A tyrosine stands on a strand at one end of our target site, offering an aromatic ring to lean against and a hydroxyl to hydrogen bond with. Nearby are a helix bearing arginines and a strand rich in valine and leucine. The protein is an Asp23/Gls24 family envelope stress response protein from Saccharopolyspora, possibly just one domain of it.

Here is the target: MSAPVAEAQDAGERGSLEIDRGVLRKIVEHAASGVPGVARTRRGPSAKLSGPAEELRIRLDLPVSYPEPVRETARAVREAVSEELERLADAGVLNVEVTVSALVPAARRNRVE

And here is the starting minibinder, 63 residues long: PPPYRVKRFELRDSEGRVIGYARFEADEDGEEIVAKLEILAKTEEEADEALDLFQEAADEFLQ

The predicted pose of the binder on its target:
Amino acid sequence: MSAPVAEAQDAGERGSLEIDRGVLRKIVEHAASGVPGVARTRRGPSAKLSGPAEELRIRLDLPVSYPEPVRETARAVREAVSEELERLADAGVLNVEVTVSALVPAARRNRVE
Amino acid sequence: PPPYRVKRFELRDSEGRVIGYARFEADEDGEEIVAKLEILAKTEEEADEALDLFQEAADEFLQ
């Protein structure tokens, strides 16, 4: 409500967005967090979105589990994010760039005897 | 004071080109390793290769 310009400043310039940017970010971060190789940490995946809703560019910082294959995790994340954005927000994804911010060893295999 | 380990890796493709950089920083707990991955690759294929090389660097860092 406190936008200094038109209520949907960016939406008015590129057409209307169906869903707020904060919601899109939450969809992305949630979709990423559900992928097996993404570690469950307090901060979790962090996303930055740019571009119009039809051509989103997404940068994702992931905490990843080790020794799970990071390449496979990244591929699964890119797929899950694109699918969820299209499904839930009817958004188009142009690009998902994955980076890594933490390596979390799967460490103690207490269940393996 | 607890020992810190910091190590940097140049991630090179099969042609010797640097396609990324990895930096790892860990203390003696090792429960979470701070990582920084910078990918220079422009294609998804090269970015995936950088991730594979990142994995190899992580293997080396964690021994």

Every structure and outcome here is a computer's prediction, with no laboratory measurement behind it.

The binder's third strand pairs with the target's strand, making backbone hydrogen bonds to Ser101 and Leu103. The binder's helix runs past the target's Arg78, Arg71 and Val70 to that tyrosine, Tyr66. Substitutions are always in the binder, and each variant is compared with the template, the best design so far.

We begin with glutamate 44 to aspartate and aspartate 59 to methionine. Binding strength seems lower than for the template in the prediction. Glu44 forms a salt bridge with the target's Arg78, which the shorter aspartate apparently cannot reach. Met59 rests against the target's Tyr66 but gives up the hydrogen bond. Either loss could matter.

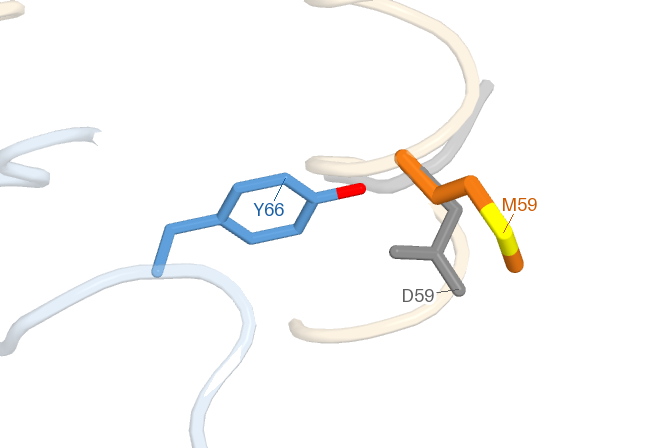
Aspartate 59 to methionine beside Tyr66, with the old side chain gray, the new one orange and target residues blue. Throughout, dashed lines are the polar contacts of just the one model drawn; only those that persist from model to model count as bonds in the text.

Computationally, the binder carrying phenylalanine 24 to leucine and glutamate 32 to leucine compares very unfavorably with the template. Originally, Phe24 meets the target's Leu103 and Glu32 its Ala102. The variant cannot be placed reliably, so there are no new contacts to interpret.

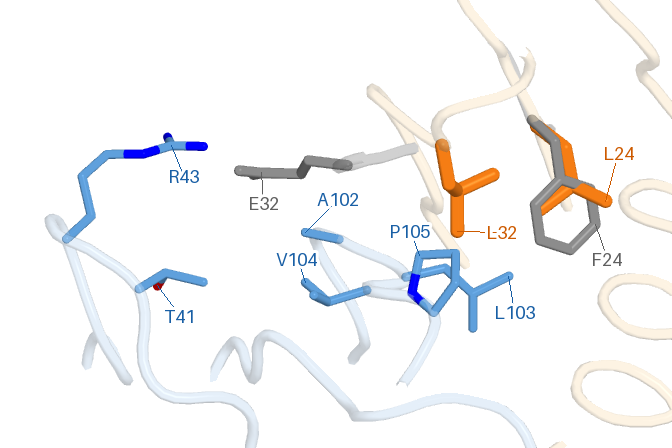
Glutamate 32 to leucine and phenylalanine 24 to leucine, overlaid on the template's pose near target Ala102 and Leu103.

Next come glutamate 32 to arginine, isoleucine 39 to alanine and aspartate 59 to serine. Together they greatly weaken predicted binding. Arg32 loses the target's Ala102, and Ala39 loses a faint contact with its Val98. Ser59 keeps the hydrogen bond to target Tyr66, and the binder's Asp48 gains a salt bridge to Arg75, so suspicion falls more on the first two substitutions.

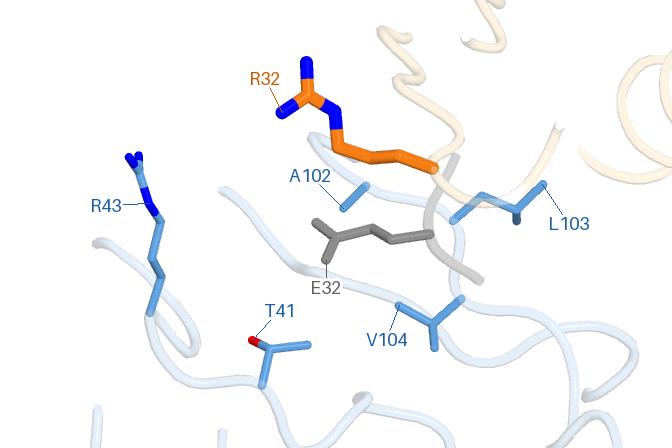
Glutamate 32 to arginine near target Arg43 and Ala102.

For the variant with isoleucine 33 to proline, lysine 36 to histidine and glutamate 44 to aspartate, the computed strength of binding shrinks. Proline has no amide hydrogen to donate, and position 33 loses its backbone bond and packing with the target's Leu103, touching Pro105 instead. His36, like the lysine, only grazes target Val100, and Asp44 again misses Arg78.

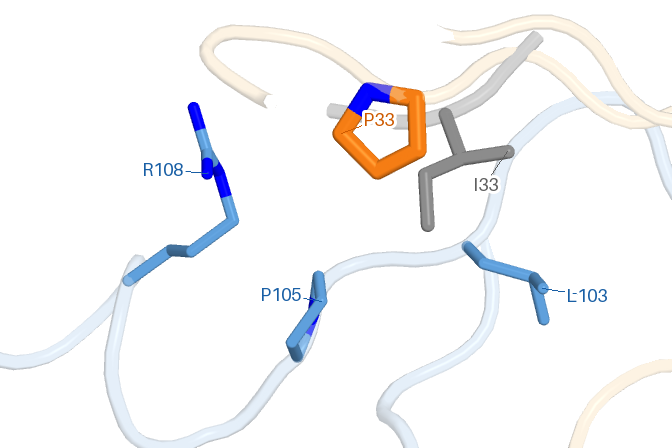
Isoleucine 33 to proline, with target Leu103 and Pro105.

After glutamate 31 to phenylalanine, glutamate 32 to tyrosine and alanine 58 to valine, the modelled interface is plausibly far less stable. The template's glutamates lie by the target's Ala102, Val104 and Pro105, and its Ala58 against Tyr66. Extra bulk may fit poorly in either place, but no dependable arrangement emerges to tell us.

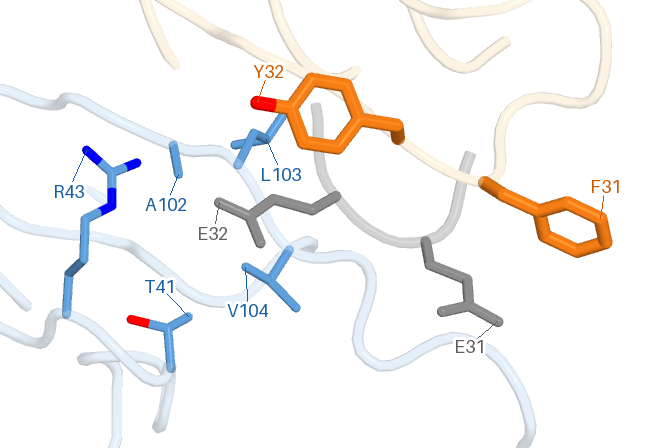
Glutamate 32 to tyrosine and glutamate 31 to phenylalanine, superimposed on the template's pose near target Ala102 and Val104.

Alanine 35 to lysine with glutamine 55 to leucine: a much worse binder, by prediction. Ala35 sits in the strand pairing at the target's Ser101, while Gln55 hydrogen bonds to the backbone of its Pro67 and Val70. Lysine brings length and charge to a largely nonpolar spot, and leucine's side chain cannot hydrogen bond. Either might explain why the docking becomes uncertain.

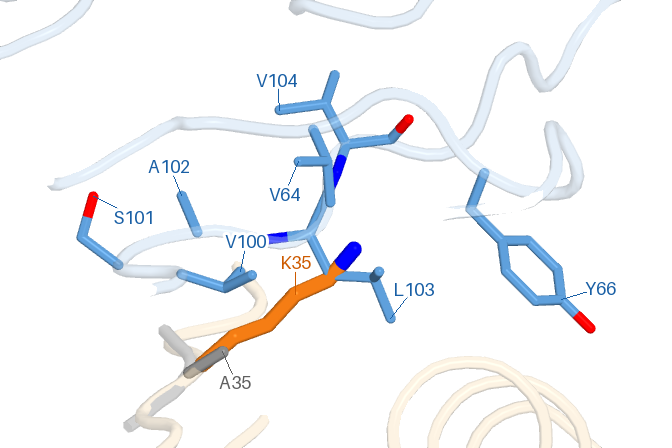
Alanine 35 to lysine, laid over the template's pose beside target Val100 through Leu103.

Now take glutamate 31 to aspartate, leucine 37 to methionine and aspartate 59 to proline. Predicted binding strength seems far lower than for the template. Asp31 stays peripheral, and Met37 adds the target's Thr99 to the leucine's contact with Val100. Pro59, however, loses the hydrogen bond to target Tyr66 and may distort the binder's helix, whose Leu51 also leaves Arg71.

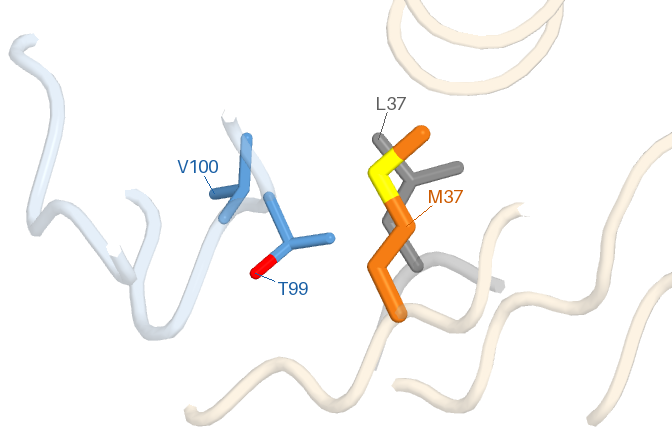
Leucine 37 to methionine against target Thr99 and Val100.

Computationally, the binder carrying leucine 37 to methionine, glutamate 44 to glutamine and glutamine 63 to asparagine binds favorably compared with the template. Met37 shifts from the target's Val100 to Thr99, which the binder's Ile39 now meets too, while its Ala35 trades Ala102 for Val100 and Ser101. Gln44 still lies against target Arg78 without a salt bridge, suggesting that reach matters more than charge here. Asn63 brushes target Tyr66. We cannot divide the credit, and all three substitutions enter the template.

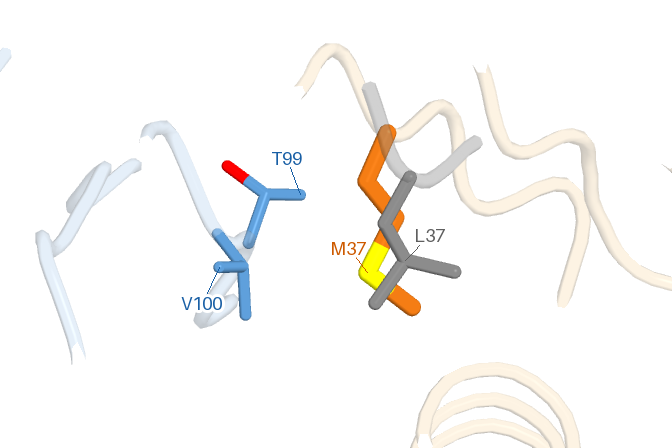
Leucine 37 to methionine, shown with target Thr99 and Val100.

Leucine 51 to glutamate with glutamine 55 to asparagine weakens modelled binding. Glu51 keeps the leucine's contacts with the target's Val70 and Arg71 and adds a salt bridge to Arg78. Asn55 still bonds to the target backbone at Val70, and now at Glu68 too. Why the decline? Perhaps a charge beside that valine is costly, or the accompanying shift in strand contacts hurts.

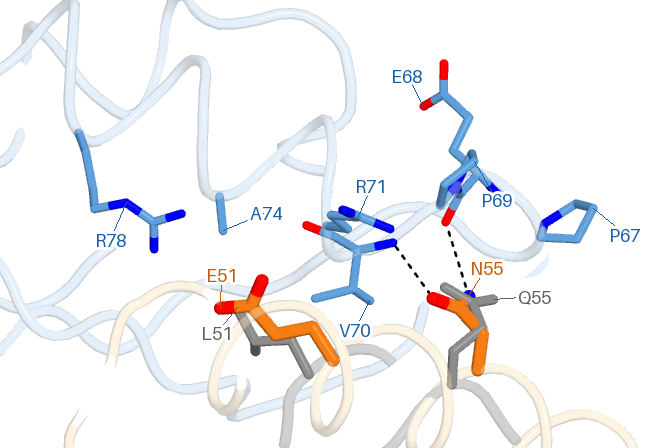
Glutamine 55 to asparagine and leucine 51 to glutamate, with target Glu68, Val70, Arg71 and Arg78.

With lysine 36 to tyrosine and aspartate 48 to glutamate, the expected strength of binding shrinks. Position 36 still only skims the target's Val100. Glu48 retains the aspartate's salt bridges to target Arg71 and Arg78 and adds packing against the latter. The contacts do not explain this result.

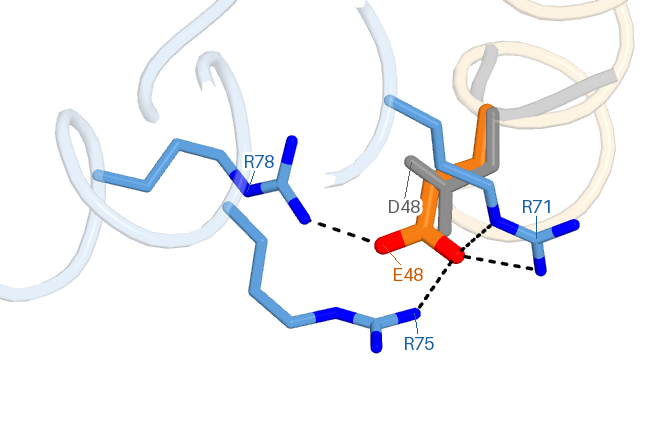
Aspartate 48 to glutamate among target Arg71, Arg75 and Arg78.

After glutamate 31 to aspartate, aspartate 52 to arginine and glutamine 55 to alanine, the predicted interface is plausibly much less stable. Glu31 is marginal, but Asp52 pairs with the target's Arg71, which an arginine would be expected to repel. Alanine also removes Gln55's hydrogen bond to the target backbone. The variant finds no convincing placement.

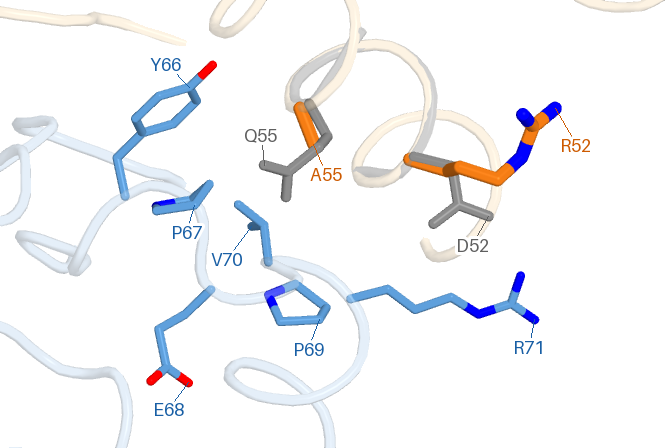
Glutamine 55 to alanine and aspartate 52 to arginine, mapped onto the template's pose near target Val70 and Arg71.

Alanine 35 to valine with isoleucine 39 to leucine: a better binder, as computed. Val35 keeps the backbone bond to the target's Ser101 and extends its packing from Val100 through Ala102. Valine suits strands, and probably fills space that alanine leaves open. Leu39 adds target Glu97 to the contact with Thr99, and the binder's Met37 regains Val100. Both substitutions are carried forward.

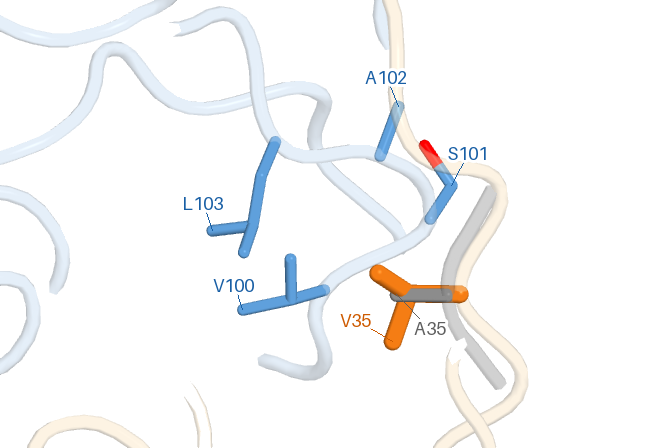
Alanine 35 to valine along target Val100, Ser101 and Ala102.

For isoleucine 33 to methionine, leucine 39 to glutamate and leucine 51 to phenylalanine, computed binding strength seems far below the template's. Met33 holds the target's Leu103 but loses Pro105. Glu39 abandons target Glu97 and Thr99, possibly through repulsion from the former, and just brushes Val98. Phe51 reaches further, to target Ala74 and Val98, yet the binder's Phe24 and Met37 lose contacts. The larger ring may be prying the strands apart.

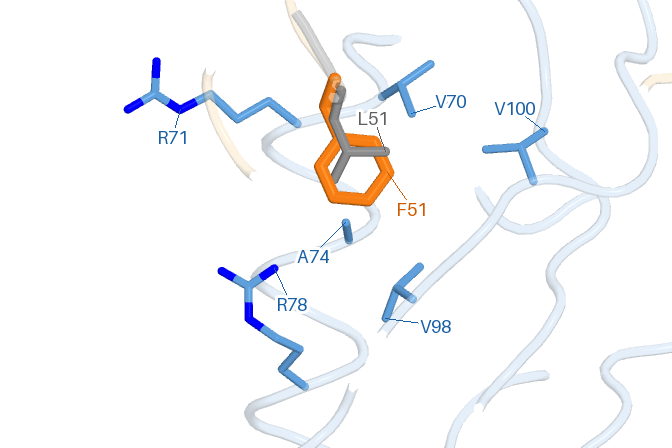
Leucine 51 to phenylalanine amid target Val70, Arg71, Ala74 and Val98.

Computationally, the binder carrying valine 35 to histidine and leucine 51 to valine compares very poorly with the template. Its position on the target is unresolved. Histidine may crowd the space Val35 occupies along the target's Val100 to Ala102, and valine may fall short of Leu51's partners, Val70 and Arg71.

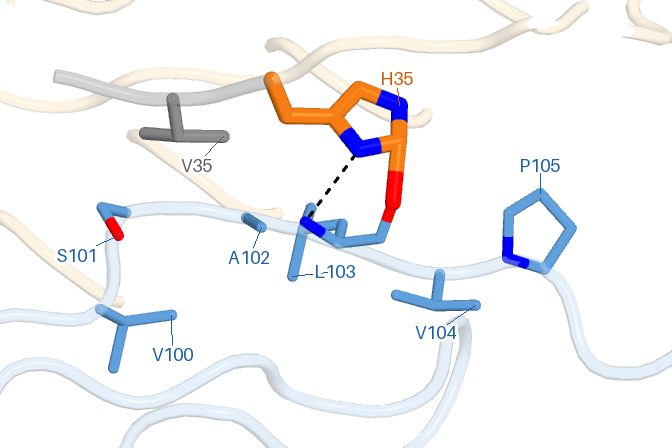
Valine 35 to histidine beside target Val100 through Leu103.

Combining valine 35 to tryptophan, methionine 37 to tyrosine and glutamine 55 to isoleucine sharply weakens predicted binding. No trustworthy complex appears. Large rings replace side chains that fit along the target's Thr99 to Ala102, and isoleucine cannot reproduce Gln55's hydrogen bonds, so several causes are possible.

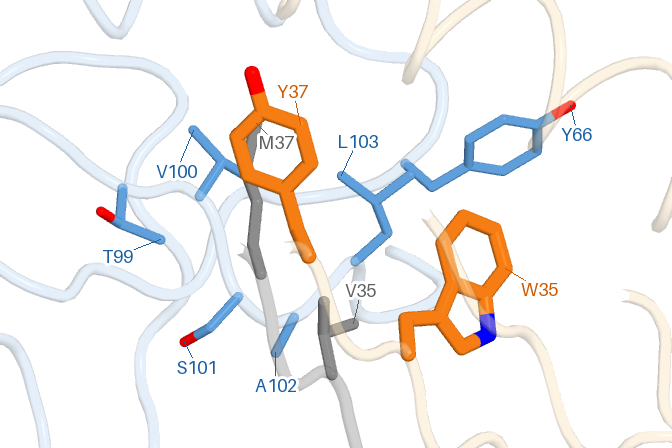
Valine 35 to tryptophan and methionine 37 to tyrosine, with target Thr99 through Leu103.

For glutamine 55 to phenylalanine with leucine 62 to tryptophan, the modelled strength of binding shrinks dramatically. In the template, Gln55 bonds to the target's Pro67 and Val70 backbone, and Leu62 leans on its Tyr66. Aromatic rings might seem natural company for a tyrosine, but they leave the binder without a clear binding mode.

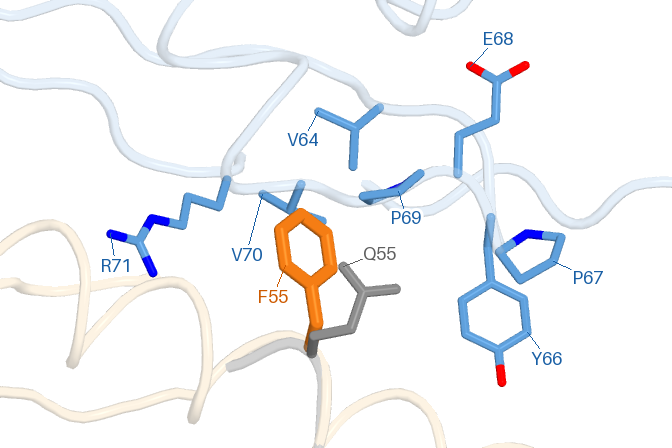
Glutamine 55 to phenylalanine, overlaid on the template's pose by target Tyr66 through Val70.

After isoleucine 33 to methionine, leucine 51 to methionine and glutamine 55 to tryptophan, the computed interface is plausibly far less stable. Again the placement is unreliable. We have seen Met33 preserve the pairing with the target's Leu103, and Met51 is a mild change beside its Val70, so I suspect the bulky tryptophan, although nothing isolates it.

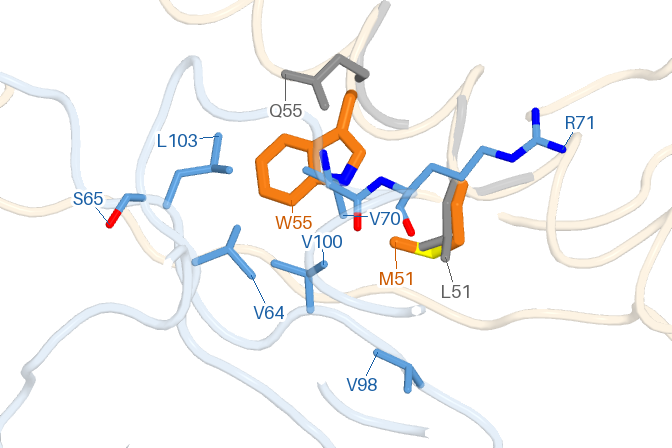
Glutamine 55 to tryptophan and leucine 51 to methionine, superimposed on the template's pose near target Val70 and Arg71.

Valine 35 to methionine with methionine 37 to valine: a far worse binder in the prediction, with no settled orientation. This swap leaves the composition untouched, so greasiness alone is evidently insufficient. The target's Val100 to Ala102 may need the compact side chain, and its Thr99 the longer one.

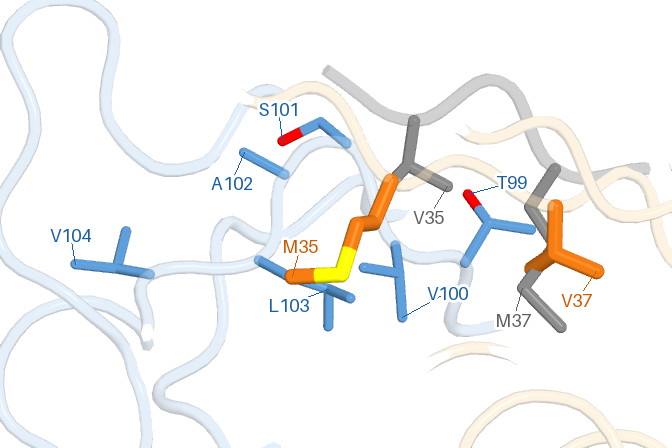
Valine 35 to methionine and methionine 37 to valine, laid over the template's pose along target Thr99 through Leu103.

With valine 35 to isoleucine and phenylalanine 54 to valine, predicted binding strength seems lower than for the template. Ile35 keeps the backbone bond to the target's Ser101 and reaches Leu103. Phe54 spans target Val70, Val100 and Leu103, whereas Val54 retains only Val100. Losing that bridge across the site is the likelier cause.

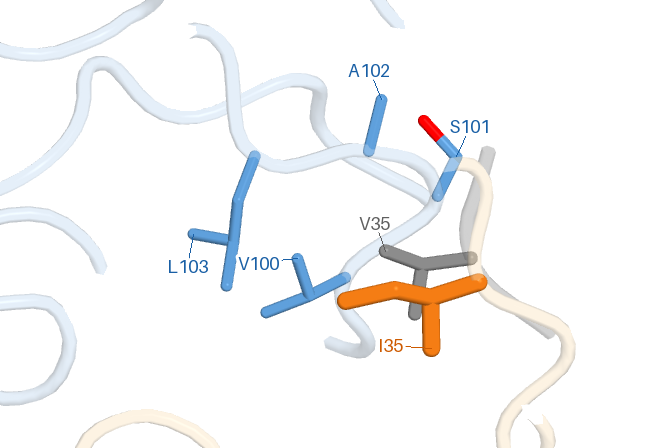
Valine 35 to isoleucine against target Val100 through Leu103.

The best design overall therefore carries Val35, Met37, Leu39, Gln44 and Asn63. It is predicted to bind far better than the start, with a confidently modelled interface in which Asn63 hydrogen bonds to the target's Tyr66.

Here is its sequence: PPPYRVKRFELRDSEGRVIGYARFEADEDGEEIVVKMELLAKTQEEADEALDLFQEAADEFLN

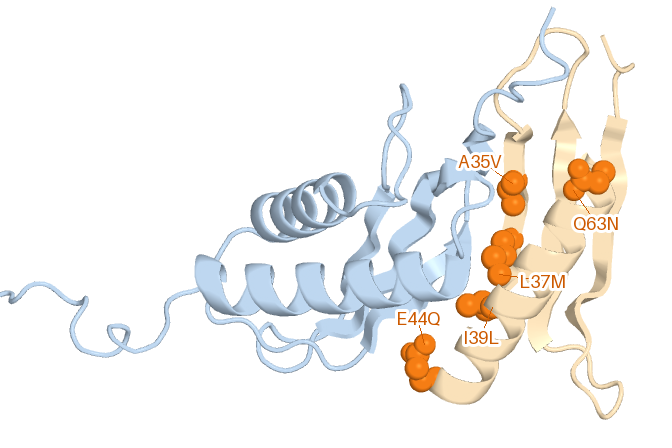
The final complex, with the target pale blue, the binder pale orange and side chains that differ from the start as orange spheres.

So what does this target want? Remembering that substitutions always come in groups here, the predictions favor an intact strand pairing, with binder positions 33 and 35 bonded to the backbone of target Leu103 and Ser101. They favor isoleucine at 33, a compact valine at 35, and methionine and leucine at 37 and 39 over target Thr99. Phe24 covers the target's Leu103, while Leu51 and Phe54 supply nonpolar contact around its Val70.

Along the binder's helix, they favor aspartates at 48 and 52 facing the target's arginines, a side chain at 44 long enough to reach Arg78, and glutamine at 55 to bond with the backbone at Pro67 and Val70. Around target Tyr66, they favor Ala58 and Leu62 for packing, with Asp59 and Asn63 for hydrogen bonds. They argue against proline in the pairing strand or helix, long or bulky residues at 35, nonpolar residues at 55, acids at 39 or 51, a positive charge facing target Arg71, and replacing Glu32 in the binder's loop.